The binder covers a stretch of helices and loops on a bacterial DinB family protein, a surface that mixes a hydrophobic patch, a cluster of histidines and several positively charged side chains.

Target sequence: MNLYTPKQLADSMRVVRKNTILIAEDIPEAQYDYRPAPDSRSVRETLLHMASMTLFDLHIHEEQKLTSMEGFDLRGFFAGLRTNEKGSLPKAEIVAVLRDEGERWCDWVETLPEARAVEIVARGGAGSGGKNRFEMLINSKEHEMHHRAQLMVIERLLGIVPHPTRNRQRPKESAQGSTT

The starting design, a 76-residue minibinder: RVEKIIDQALANAGPDPDEIDKIVEKLSKVAKVAKAGASAEEVKKLVKKAIDEMSDEISEFTDSDDIDFIVEELMK

This is the structural model for those sequences.
Amino acid sequence: MNLYTPKQLADSMRVVRKNTILIAEDIPEAQYDYRPAPDSRSVRETLLHMASMTLFDLHIHEEQKLTSMEGFDLRGFFAGLRTNEKGSLPKAEIVAVLRDEGERWCDWVETLPEARAVEIVARGGAGSGGKNRFEMLINSKEHEMHHRAQLMVIERLLGIVPHPTRNRQRPKESAQGSTT
Amino acid sequence: RVEKIIDQALANAGPDPDEIDKIVEKLSKVAKVAKAGASAEEVKKLVKKAIDEMSDEISEFTDSDDIDFIVEELMK
């Protein structure tokens, strides 16, 4: 019995990534290097970090199909990404990457066989334990929601009313949605 | 050596290069305490403290099994 399926996770992540992209679009490019505090990520760094995590998932689970993290070079992997969070990609390219990666991640996860989803990715050798792929993918959605919430607070610091707040404040204008 | 432990246990938390450097520094100090003869319980308390001193995302996405793995590796 499955309480939560890869299809449901993909559907949920589509909403999460759609909202991430809306926030990225709402923040003017001139503000992409704003930091709410000196030791905090900038807007640009936060968005690149989120993009890099979806690439990490695709690399580990789809491309390499790793069953163990033994020998994985985390620093080298992220340093080699165009989405390296210390990079300088402009807003338009960041939004495009977020959209493309979000589609790839969600389309792949939606078709993920349950036998693959429950495979353990070991930390190291025998007996080291690990997380299954599905838990790792759920963690990535949770991680994105965490940073998305930080970005909405940053929006308010910049004088931008976040889109969910604007949607709640709009007069009700459409009867096309179901009322049932 | 410590960086390999981070690669194995903390990759899913998504630390950036600066965070990796900080964790390496903190866990290297714990490794020295472990080599000086500290018990697994003492090492575990120090590892938990080191992780708790990192960003919220690192601590939130590092579970008790990750901590146990780190302790085991540092005690070798």

All structures and outcomes here come from computer prediction, with nothing measured in a lab. Each variant is compared with the reference, the best design up to that point.

## Position 65

What does D65E do to the binder's Asp65, which only grazes the target's Arg123? Predicted affinity is essentially unchanged. The longer glutamate forms a salt bridge with Arg123, but binder Asp66 already pairs with that arginine, so another partner may add little. The starting design remains the reference.

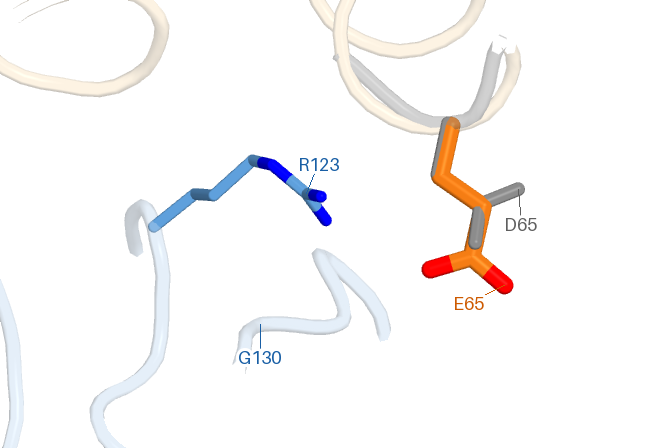
D65E near target Arg123 and Gly130, with the old side chain gray, the new one orange and target residues blue. In every panel, a dashed line is a polar contact in that particular model; a bond that most other predictions lack is treated as absent in the text.

## Methionine at 61

Binder Phe61 rests against target Asn139, Glu142 and His143, so how does F61M fare? The swap is predicted to weaken binding and is dropped. Methionine keeps only the Asn139 contact, suggesting that a flexible chain covers this surface less well than a flat ring.

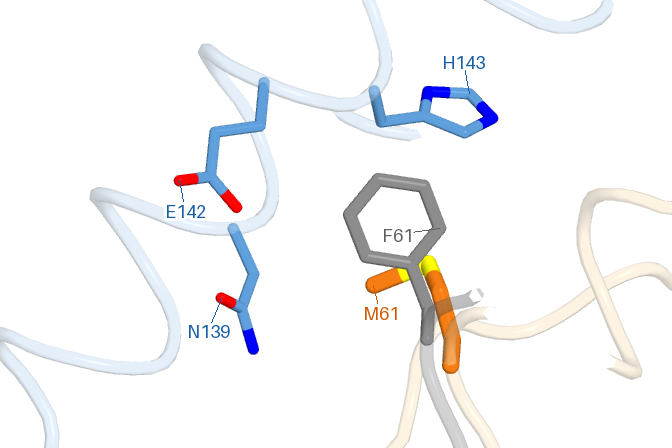
F61M with target Asn139, Glu142 and His143.

## Leucine at 69

What happens with F69L, where the binder's ring lies against target Arg123 and Ser128? Predicted affinity falls sharply, and the binder can no longer be placed reliably. Leucine may lack the broad face that an aromatic ring offers arginine, though no dependable structure confirms this.

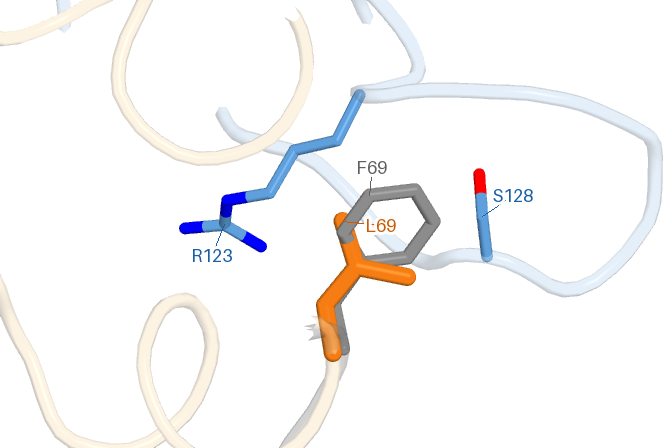
F69L with target Arg123 and Ser128.

## Glutamate at 61

How does F61E change the ring's spot beside target Asn139, Glu142 and His143? Binding is predicted to be far weaker, and the modelled arrangement is uncertain. The swap both removes the ring and brings a negative charge toward Glu142, a plausible double cost.

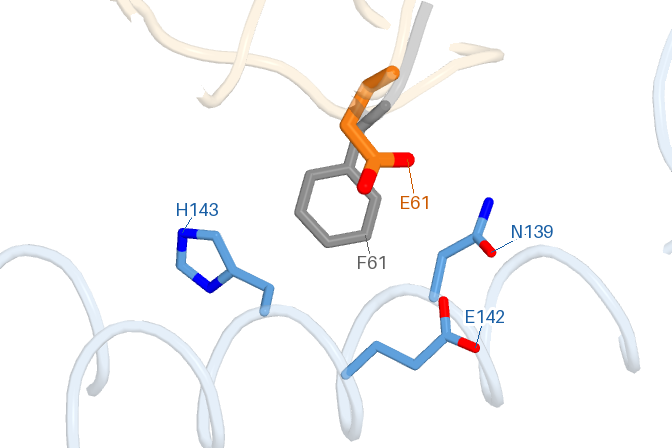
F61E with target Asn139, Glu142 and His143.

## Position 8

Binder Gln8 leans on target Arg123 and hydrogen-bonds to its backbone, so what follows from Q8I? Predicted affinity drops steeply, leaving no trustworthy model of the complex. Isoleucine's side chain cannot make that hydrogen bond, which may be part of the cause.

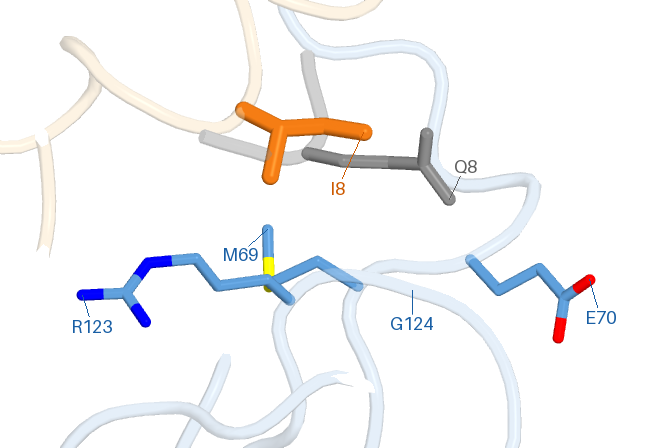
Q8I with target Met69, Glu70, Arg123 and Gly124.

## Position 17

What comes of P17Y, at a proline in the binder's second helix that just brushes target Arg75? It is predicted to weaken binding greatly, and the binder's placement becomes doubtful. So faint a contact does not explain this; proline may help shape the start of the helix.

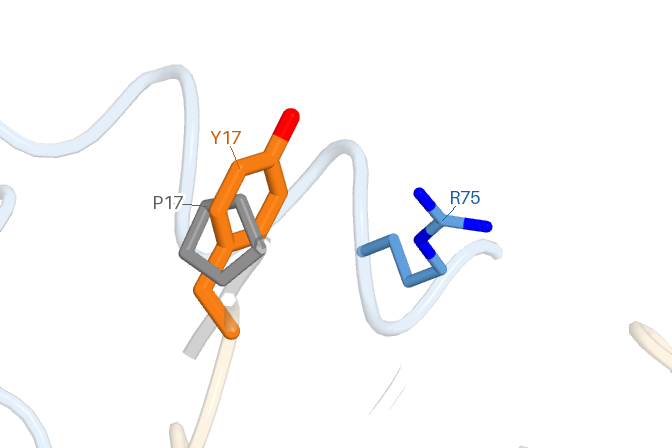
P17Y with target Arg75.

## Alanine at 21

What is the effect of D21A, given that binder Asp21 forms a salt bridge with target Arg75? Predicted affinity falls. Alanine hardly reaches the arginine, and losing the charge pair is the likely cost.

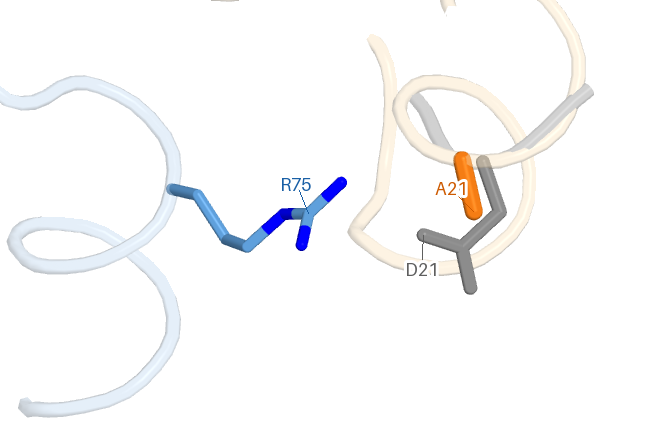
D21A with target Arg75.

## Position 3

Binder Glu3 also pairs with target Arg75, so how does E3G turn out? Modelled binding weakens, and the starting design is still the reference. Glycine makes no lasting contact, while binder Asp7 and Ala11 lose touch with target Phe72 and Phe56, respectively. Besides removing a charge, glycine may loosen the first helix.

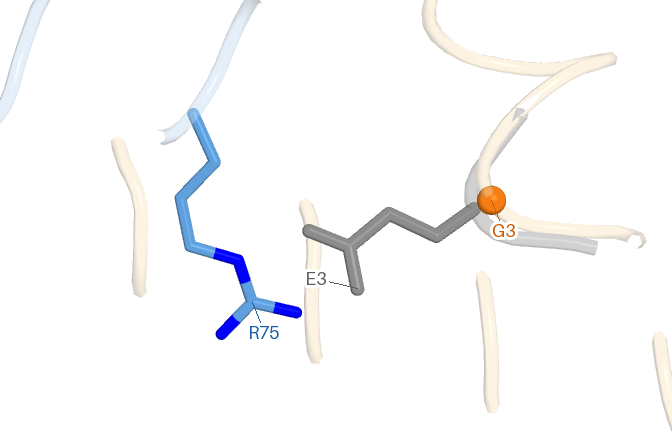
E3G with target Arg75.

## Positions 9 and 69

Binder Ala9 skims target Arg123, while Phe69 lies against Arg123 and Ser128; what does A9S+F69Y do? Predicted affinity goes down, and neither swap is kept. Both new residues keep the old contacts, and binder Pro17 gains one with target Ala79, but Gln8 loses its hydrogen bond to the Arg123 backbone. That loss may matter, though neither swap can be blamed alone.

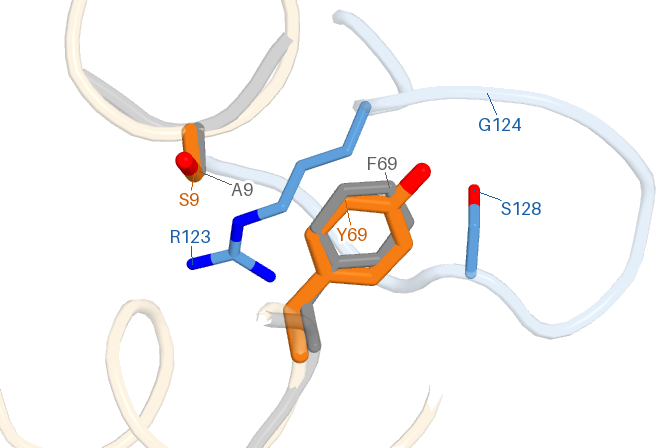
A9S+F69Y with target Arg123, Gly124 and Ser128.

## Position 11

What does A11F make of a small binder loop residue touching target Phe56 and Leu74? Predicted affinity rises, and this variant becomes the reference. The ring gives up Phe56 but spans Met69, Leu74, Lys131 and Met136, probably burying more hydrophobic surface. Binder Asn12 also reaches Lys131, and Pro17 meets Phe78 and Ala79. The gain comes despite losing Glu3's salt bridge, so that pair appears dispensable here.

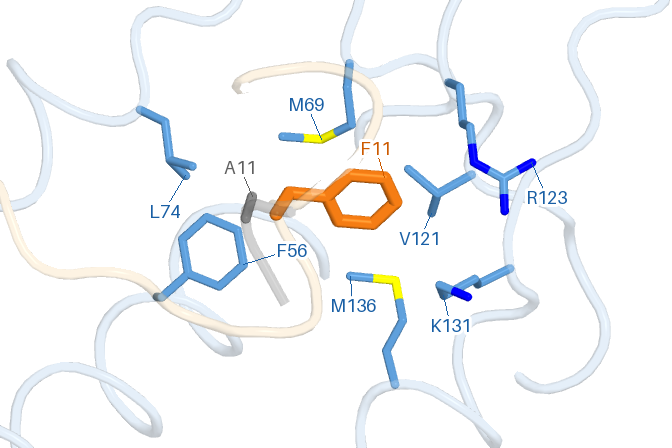
A11F among target Phe56, Met69, Leu74, Val121, Arg123, Lys131 and Met136.

## Tyrosine at 21

With Phe11 in place, how does D21Y affect the site of Asp21's salt bridge to target Arg75? It is predicted to weaken binding severely and is discarded. Tyrosine finds no steady partner. Binder Glu3 and Asp7 pair with Arg75 instead, while Gln8 loses its hydrogen bond and Phe11 leaves Lys131. Together with the alanine result, this suggests that position 21 needs its negative charge.

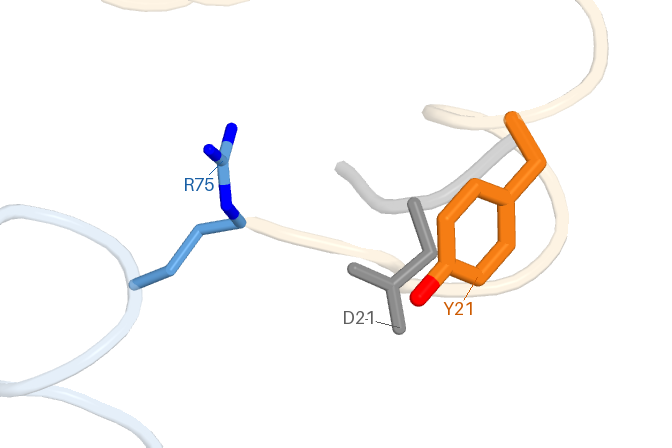
D21Y with target Arg75.

## Positions 15 and 63

Binder Pro15 touches target Leu74, and Asp63 pairs with Lys131 near the like-charged Glu135; what does P15L+D63E bring? Binding is predicted to strengthen, and both swaps join the reference. Leu15 only brushes Phe78, Glu63 keeps the same charged neighbors, and binder Phe61 trades Asn139 for His146. These contacts offer no clear explanation, and the credit cannot be divided between the swaps.

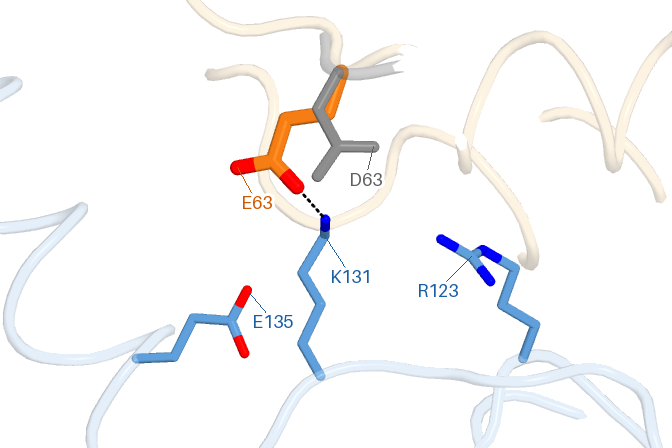
D63E with target Arg123, Lys131 and Glu135.

## Positions 8 and 10

What about Q8M+L10E, replacing the glutamine bonded to target Arg123's backbone and a leucine that grazes target Leu74? Predicted affinity falls a long way, so the reference stands. Met8 touches Glu70 and Arg123 without the hydrogen bond, and Glu10 stays marginal. Binder Phe11 and Asn12 both lose Lys131. The missing bond echoes Q8I, but the new charge at position 10 could also contribute.

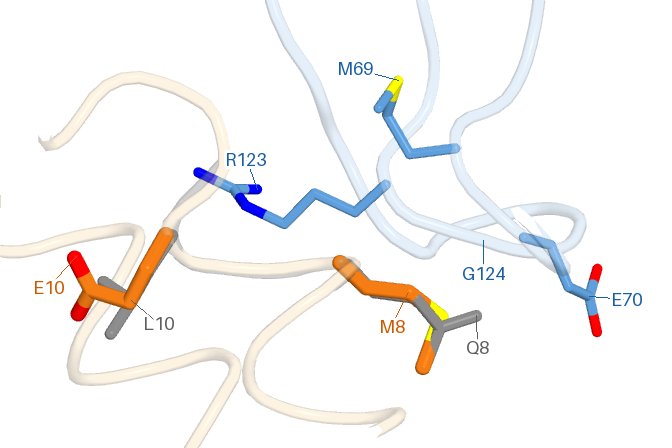
Q8M+L10E with target Met69, Glu70, Arg123 and Gly124.

## Position 66

Binder Asp66 forms salt bridges with target Arg123 and Lys131, so where does D66N lead? Predicted affinity declines, and the aspartate stays. Asparagine manages only a hydrogen bond to Arg123, and binder Phe11 slips from Leu74 and Lys131. Since the two side chains are similar in shape, charge is probably what counts.

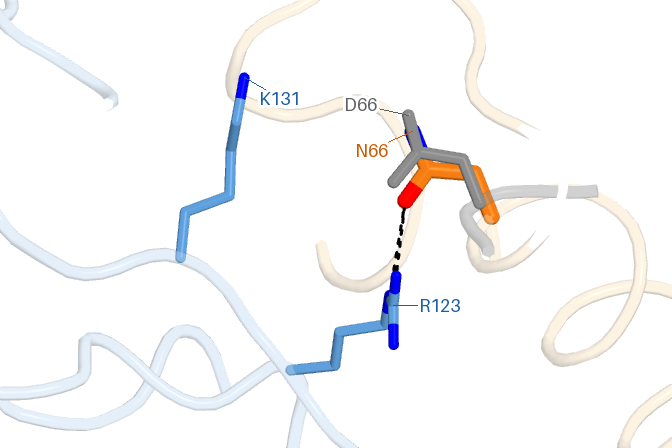
D66N with target Arg123 and Lys131.

## Position 14

What happens with G14K, at a binder loop glycine only faintly in touch with target Arg41, His49, Met53 and His143? The swap is predicted to strengthen binding and enters the reference. Lysine lies along Met53, Asn139 and His143 and hydrogen-bonds to Ser140, while binder Phe11 gains Val121. The long chain seems to fill vacant space while finding a polar partner.

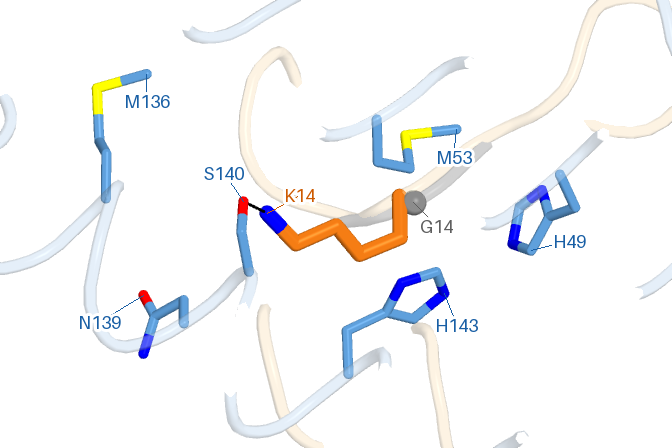
G14K with target His49, Met53, Met136, Asn139, Ser140 and His143.

## Position 12

Binder Asn12 contacts target Lys131 and Met136 and hydrogen-bonds to Asn139; how does N12P play out? Predicted affinity plunges, and the swap is rejected. Proline sits against Phe56, Phe72 and Leu74 instead, Phe11 loses Leu74 and Val121, and Lys14 loses Asn139. Proline cannot donate a hydrogen bond and restricts the backbone, which likely displaces the loop.

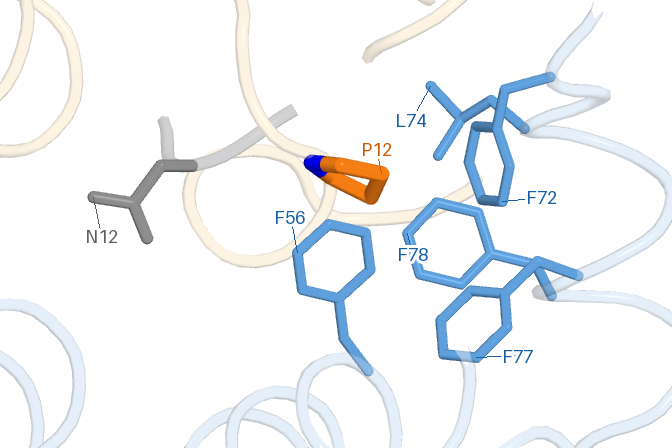
N12P, with the old binder overlaid on the new pose, beside target Phe56, Phe72, Leu74, Phe77 and Phe78.

## The resulting design

The best design overall carries A11F+G14K+P15L+D63E. It is predicted to bind far more strongly than the start, with a confidently modelled interface.

Its sequence: RVEKIIDQALFNAKLDPDEIDKIVEKLSKVAKVAKAGASAEEVKKLVKKAIDEMSDEISEFTESDDIDFIVEELMK

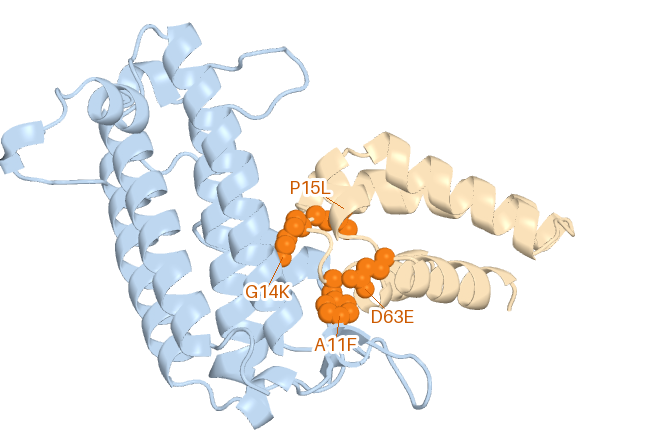
The whole final complex, with the target pale blue, the binder pale orange and side chains that differ from the start as orange spheres.

## What this target wants

The predictions favor a binder loop that fills the target's surface: a large hydrophobic ring at 11 against Met69, Leu74, Val121 and Met136, and a long, polar-tipped chain at 14 reaching Ser140. Nearby, they favor hydrogen-bonding amides, with Gln8 meeting the target's Arg123 backbone and Asn12 meeting Asn139. Phenylalanine is preferred at binder positions 61, beside target His143, and 69, beside Arg123.

Acidic binder residues suit the target's positive charges, notably Asp21 at Arg75 and Asp66 at Arg123 and Lys131. Binder Glu57 also links target Arg41 with His49, His143 and His147 in the model, though it was never varied. Leu15 and Glu63 are supported only as a pair.

The predictions argue against neutralizing positions 21 or 66, giving up the rings at 61 or 69, or removing the amide at 8. They also disfavor glycine at 3, proline at 12 and tyrosine in place of Pro17.